The target was an acylphosphatase from Lactonifactor, possibly a single domain of the full protein. The binder was a nanobody that sat along one of its strands and the neighboring helix and loop.

Target sequence: MKIRQRLRIMESSNQKDLKIKLFFLADQMGLSGWIQHEAEGIVAAEIQGEEECLNLYLEQSMALYHISKERLICGPAKKGEAAREGLKIG

Starting nanobody: QVQLVESGGGLVQPGGSLRLSCAASGFTVNNYPMGWFRQDPGKEREFVAALGRRTDIAAYADSVKGRFTISRDNAKNTLYLQMNNPKPEDTAVYYCARSNLGYISEDAREYDYWGQGTQVTVSS

Backbone model:
């Protein structure tokens, strides 16, 4: 089932390139949506794809980029109708 | 044995302030993501605010940003919601909740323990 997941991640002081890393992994995994800086120290995203693939994306992102769970905020997952294909970075 | 007890609700005028408390027992508040939700009769519970475990990271619903502040007092094992400049649309039963996740969720379905609720009424 395809879902859309809104995410916010608080950057640590040593992760200036987190947005780009999150974009690269999502692109590698064939996910779509958008990733951007929302404010100083906050990366926001809405990532969509198959639920299992998106769950793996979150797990791998946290492990590969050393994102502690305390820095993650998840919005409710919604059943996804992609308004557009592809992945944007802002 | 886990219990959450909300208090501090009541009638408040628009533009005033009110502080809700959530006394926790059976666990340490700082070790879990904690949230405030609200519910009108006949509607689903709506996310208001959440505070991350062991951090000061907080999330707020857009409708309350800049007006409400979530906090906790670890010595009293108590979660708070400071409600400044309340509006009539903030009228609801407010619930304190605990999640077993390691991160903040704005989805009520991710919260496993709930208080009985406290009524907040903002005069119109």
């Amino acid at each position: 089932m395809k879902i859309r997941q809104r995410l916010r991640i608080m950057e640590s002081s040593n992760q200036k390139d987190l947005k780009i890393k999150l974009f690269f992994l999502a692109d590698q995994m064939g996910l779509s949506g958008w990733i951007q800086h929302e404010a100083e120290g906050i990366v926001a995203a809405e990532i969509q794809g198959e639920e299992e693939c998106l769950n793996l994306y979150l797990e791998q992102s946290m492990a590969l980029y050393h994102i502690s769970k305390e820095r993650l905020i998840c919005g409710p997952a919604k059943k996804g109708e992609a308004a557009r294909e592809g992945l944007k970075i802002g | 044995q886990v219990q959450l007890v909300e208090s501090g609700g009541g009638l408040v005028q628009p533009g005033g302030s009110l502080r809700l408390s959530c006394a926790a027992s059976g666990f340490t508040v700082n070790n879990y993501p904690m949230g405030w939700f609200r519910q009108d009769p006949g509607k689903e519970r709506e996310f208001v605010a959440a505070l991350g475990r062991r951090t000061d990271i907080a999330a707020y619903a857009d409708s309350v940003k800049g007006r409400f502040t979530i906090s906790r007092d670890n010595a009293k094992n108590t979660l708070y919601l400071q409600m400044n400049n309340p509006k009539p649309e903030d009228t609801a039963v407010y619930y304190c909740a605990r999640s077993n996740l390691g991160y903040i969720s704005e989805d009520a379905r991710e919260y496993d323990y709930w208080g009985q609720g406290t009524q907040v009424t903002v005069s119109s």

Numbering is sequential along each chain, without an antibody scheme. All complexes were modeled, and every binding outcome is a prediction rather than a measurement.

The site comprised the target's strand residues L72, I73 and C74, helical K69 to R71, loop residues G75 and P76, and R8, M10 and I42 on nearby strands. The nanobody met it mainly with CDR2 and CDR3. Each trial made one replacement in the incumbent, the best design up to that point.

The first trial was R to Y at position 53 in CDR2, where the arginine lay against target E70 and formed a salt bridge with it. Computed binding went down, and the variant could not be placed reliably on the target. Tyrosine carries no positive charge, so losing the ion pair was the likely cost.

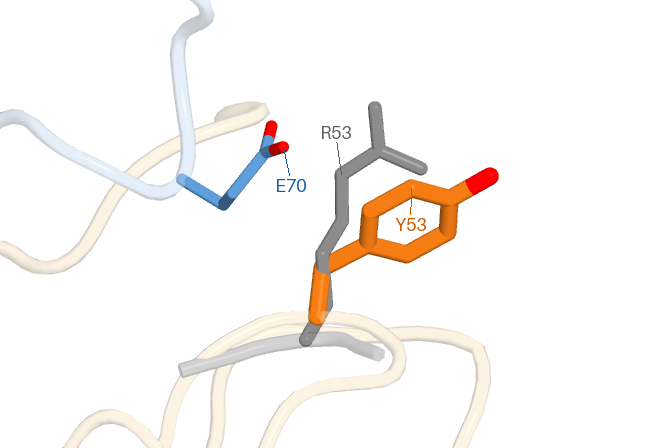
R to Y at position 53 near target E70, with the old side chain gray, the new one orange and target residues blue. The close-ups each come from a single predicted structure, whose polar contacts are dashed; the discussion ignores those that don't recur across predictions.

Next came I to L at position 57, a CDR2 residue resting on target M10 and R71. The calculation favored it, and it became the incumbent. Leucine kept those contacts and added target I73. Branching one carbon farther from the backbone probably let it fit this largely nonpolar patch better.

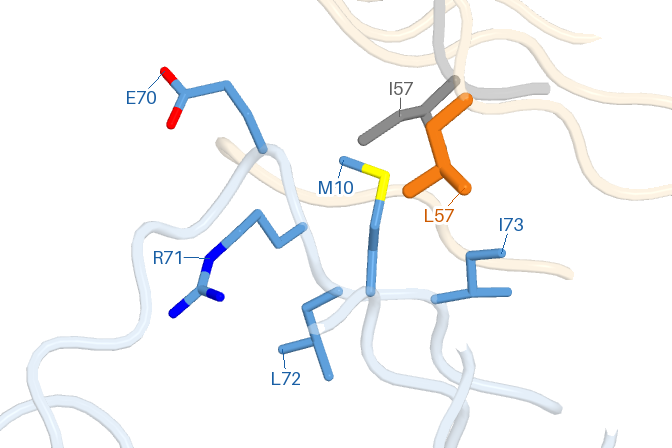
I to L at position 57, with target M10 and E70 to I73.

T to I at position 55 altered a CDR2 residue that leaned on target E70. This was predicted to be beneficial and was carried forward. Isoleucine stayed against E70 and also reached target M10, plausibly extending the hydrophobic surface beside the nanobody's L57.

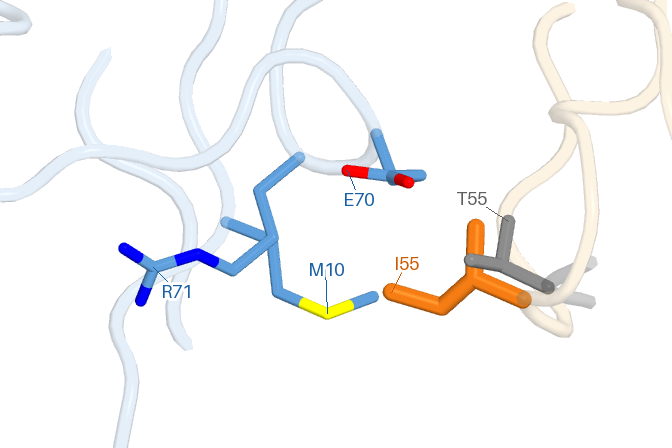
T to I at position 55, with target M10, E70 and R71.

In CDR3, S to V at position 105 replaced a serine that only grazed target C74. Computed binding fell. Valine made no closer contact. The nanobody's I55 gained target R71, but its E106 lost target I73 and its D107 lost target P76, suggesting that the bulkier residue had shifted the loop.

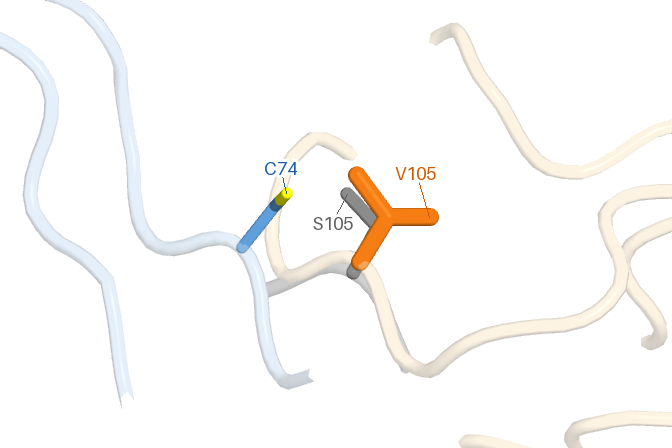
S to V at position 105, beside target C74.

L to K at position 57 exchanged the leucine lying across target M10, R71 and I73. The calculation strongly disfavored it and found no dependable binding arrangement. A positive charge was probably unwelcome among nonpolar side chains and close to the target's arginine.

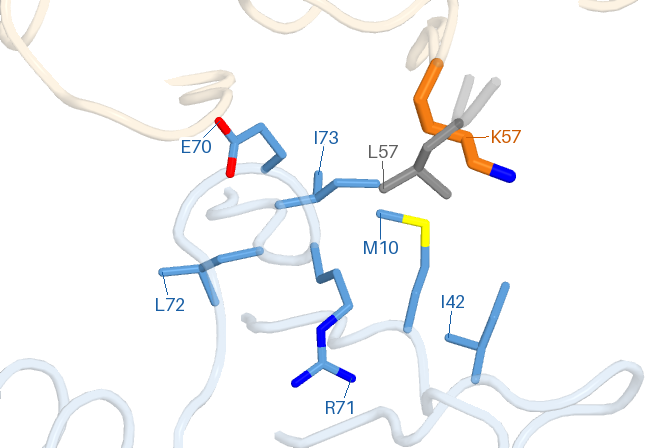
L to K at position 57, with target M10, I42 and E70 to I73.

The following trial was I to R at position 104. This CDR3 isoleucine rested on target I73, while its backbone hydrogen-bonded to the backbone of target L72 and C74. Computed binding dropped sharply, leaving the complex's geometry uncertain. A long, charged side chain may have been incompatible with such close pairing of the two chains.

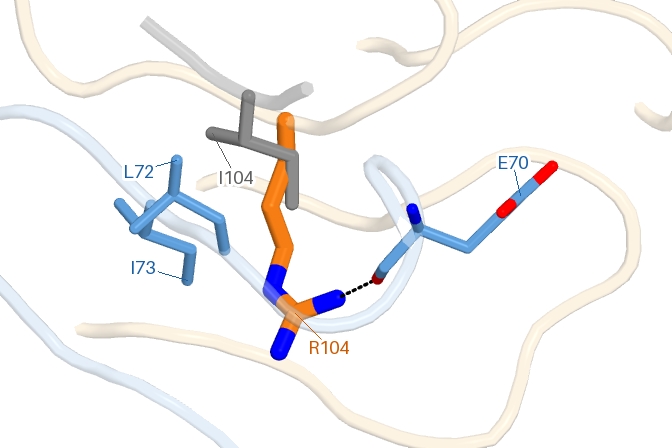
I to R at position 104, with target E70, L72 and I73.

L to I at position 57 put the original residue back against target M10, R71 and I73, now with I55 as its neighbor. The replacement was predicted to be strongly deleterious. Isoleucine touched the same residues, but the nanobody's I55 lost target M10 and its E106 lost target I73. Side-chain shape apparently affected how the surrounding residues settled.

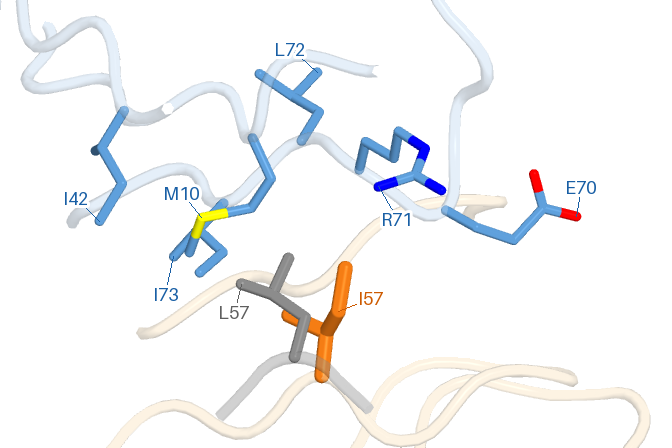
L to I at position 57, with target M10, I42 and E70 to I73.

L to T at position 57 placed a small polar residue where leucine covered target M10, R71 and I73. Computed binding went down steeply. Threonine kept I73 and hydrogen-bonded to the backbone of target E70, but gave up M10 and R71, and the nanobody's I55 also left M10. The new bond seemingly could not repay the lost packing.

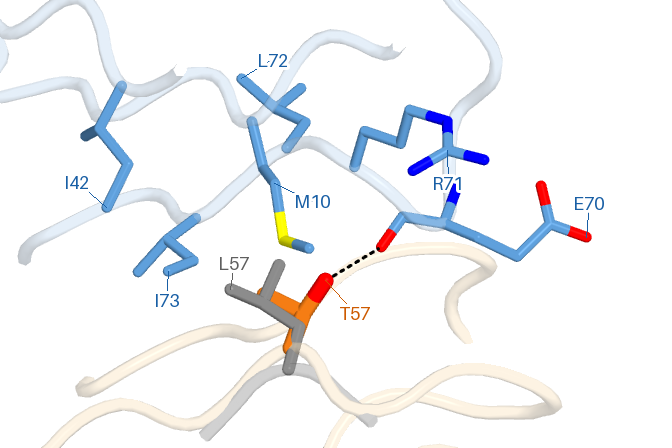
L to T at position 57, with target M10, I42 and E70 to I73.

E to R at position 106 reversed a charge in CDR3. The glutamate formed a salt bridge with target R8, lay against target I73 and G75, and shared a backbone hydrogen bond with target C74. The reversal was heavily disfavored by the calculation, and no trustworthy complex emerged. It most likely turned attraction to R8 into repulsion.

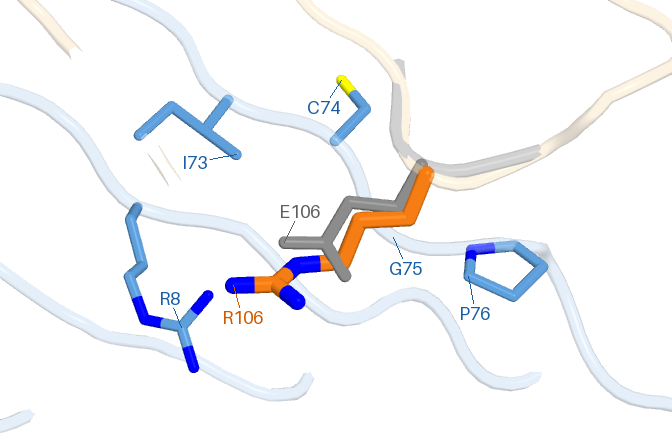
E to R at position 106, overlaid on the earlier design's pose, with target R8 and I73 to P76.

I to T at position 104 shortened the residue that lay on target I73 and paired with the backbone of target L72 and C74. The predicted effect was neutral, so isoleucine stayed. Threonine preserved all these interactions. Both residues branch at the beta carbon, which suits an extended backbone and may have mattered more here than hydrophobicity.

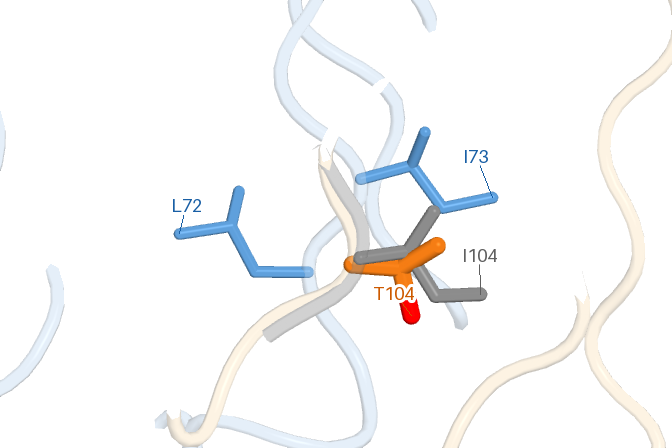
I to T at position 104, with target L72 and I73.

A to E at position 58 changed a CDR2 residue in only marginal contact with target I73. Computed binding was essentially unchanged, and the incumbent remained. Glutamate was equally peripheral, while the nanobody's I55 traded target M10 for R71. The added charge presumably had little to interact with.

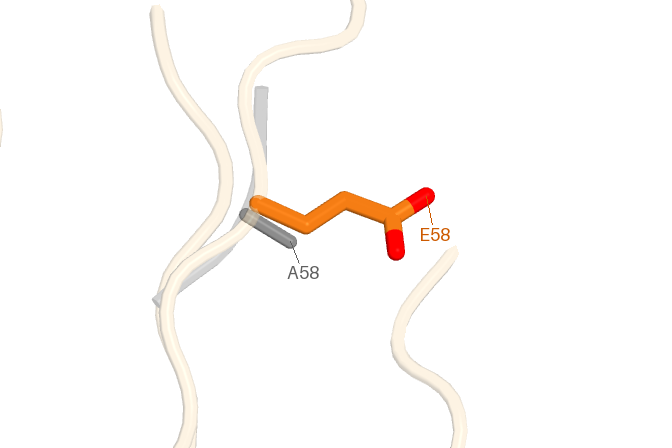
A to E at position 58, with no target residue close enough to be drawn.

With I to K at position 55, the residue touching target M10 and E70 became positively charged. The calculation disfavored this. Lysine remained against E70 without forming a salt bridge and lost M10, so it appeared to surrender a hydrophobic contact for no return.

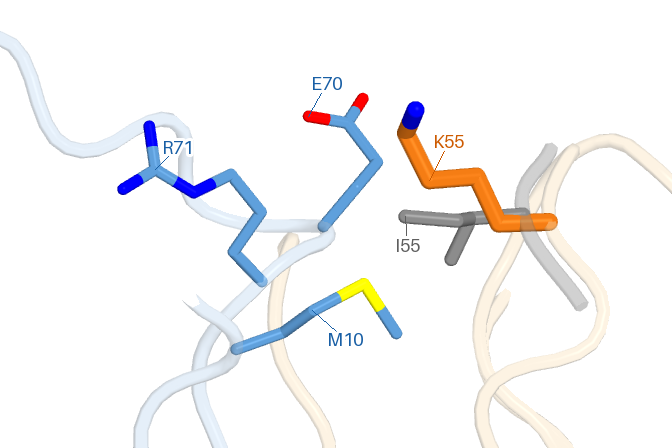
I to K at position 55, with target M10, E70 and R71.

I to L at position 104 substituted an isomer for the residue on target I73, whose backbone bonded to target L72 and C74. It was predicted to be markedly deleterious. Those interactions all persisted and the nanobody's I55 gained target R71, so the contacts did not explain the loss. A need for beta branching would fit, since threonine was tolerated while leucine and arginine were not.

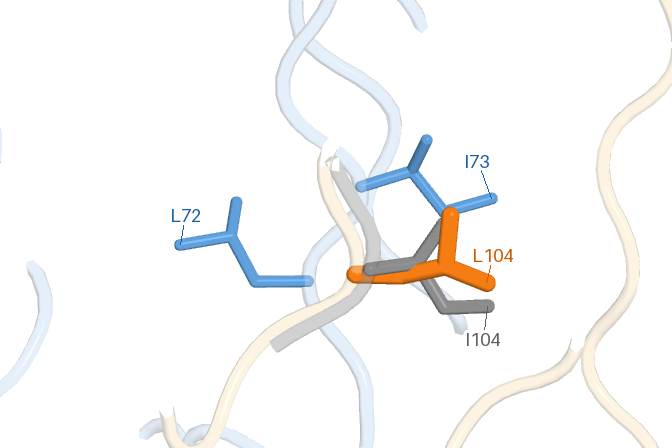
I to L at position 104, with target L72 and I73.

D to T at position 107 removed a CDR3 charge that sat against target P76. Computed binding went up, and the variant became the incumbent. Threonine only brushed target G75 and P76, and the nanobody's I55 moved from target M10 to R71. The contacts offered no clear explanation, though a small neutral residue may be easier to accommodate beside proline than a carboxylate.

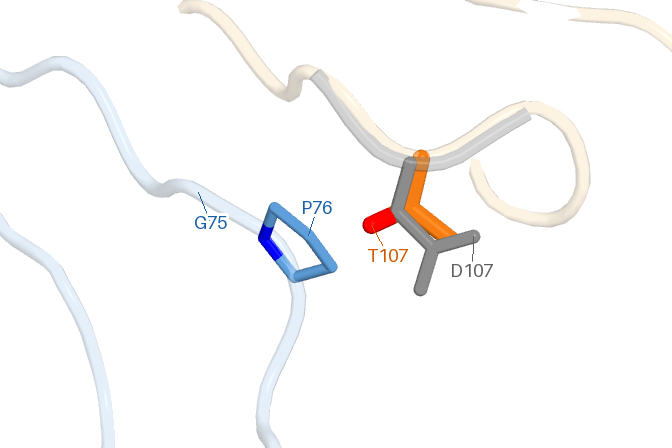
D to T at position 107, with target G75 and P76.

L to I at position 57 was then tried in this new background, where leucine still met target M10, R71 and I73. Computed binding fell a long way. Isoleucine failed to reach I73, and the nanobody's I55 lost target R71. The lost contacts differed from the earlier attempt, but both results pointed to leucine's shape as the better fit.

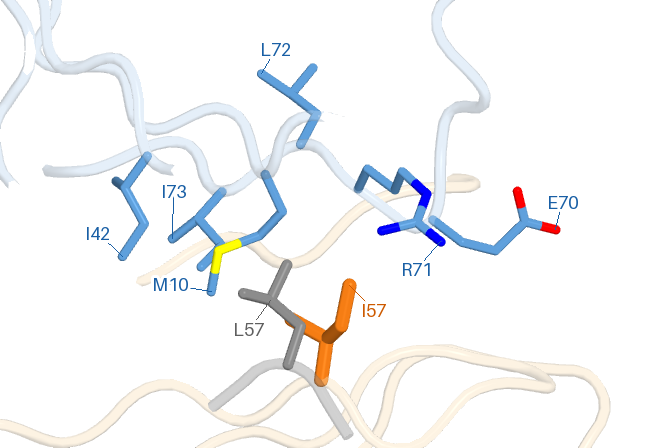
L to I at position 57 in the T107 background, with target M10, I42 and E70 to I73.

G to R at position 102 added a side chain where CDR3 had scarcely met target K69 and E70. The calculation favored the replacement, and it was kept. Arginine lay against both residues and formed a salt bridge with E70, while the nanobody's I55 regained target M10. It probably helped by filling open space and supplying a complementary charge.

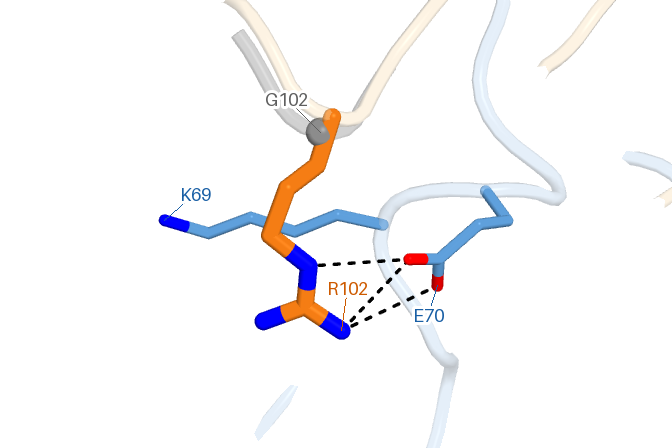
G to R at position 102, with target K69 and E70.

T to Y at position 107 enlarged the residue that lightly touched target G75 and P76. Computed binding decreased greatly. Tyrosine did settle against P76, but the nanobody's I55 lost target M10 and its R102 no longer lay snugly against target E70. The ring may have gained its local contact by displacing the rest of the binder.

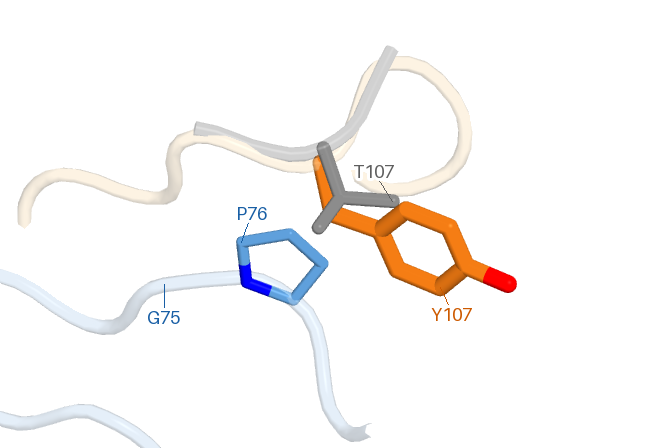
T to Y at position 107, with target G75 and P76.

The best design overall combined I to L at position 57, T to I at position 55, D to T at position 107 and G to R at position 102. Its predicted binding was far better than that of the starting nanobody, and its interface was modeled with confidence.

Final nanobody: QVQLVESGGGLVQPGGSLRLSCAASGFTVNNYPMGWFRQDPGKEREFVAALGRRIDLAAYADSVKGRFTISRDNAKNTLYLQMNNPKPEDTAVYYCARSNLRYISETAREYDYWGQGTQVTVSS

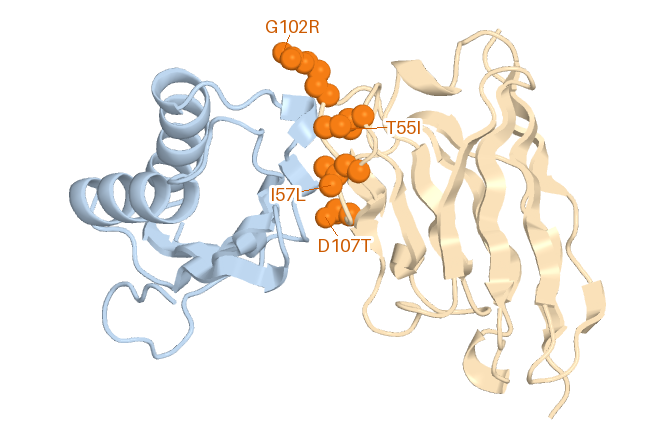
The whole final complex, with the target pale blue, the nanobody pale orange and side chains that differ from the start as orange spheres.

Against this target, the predictions favored a CDR3 paired backbone to backbone with target L72 and C74, with a beta-branched residue, isoleucine or threonine, at nanobody position 104. They favored hydrophobic cover for target M10, R71 and I73, supplied by isoleucine at position 55 and specifically leucine at 57. The nanobody's A59 and Y103, which were never varied, added packing along the target strand. Matched charges completed the interface: arginines at 53 and 102 for target E70, and glutamate at 106 for target R8. Position 107 did best with small, neutral threonine, and position 58 tolerated glutamate.

The calculations argued against giving up the salt bridges at 53 or 106, and against lysine at 55 or 57, beta branching at 57, leucine or arginine at 104, valine at 105 and a bulky ring at 107. A new contact was not enough to raise predicted binding when it came at the expense of packing elsewhere.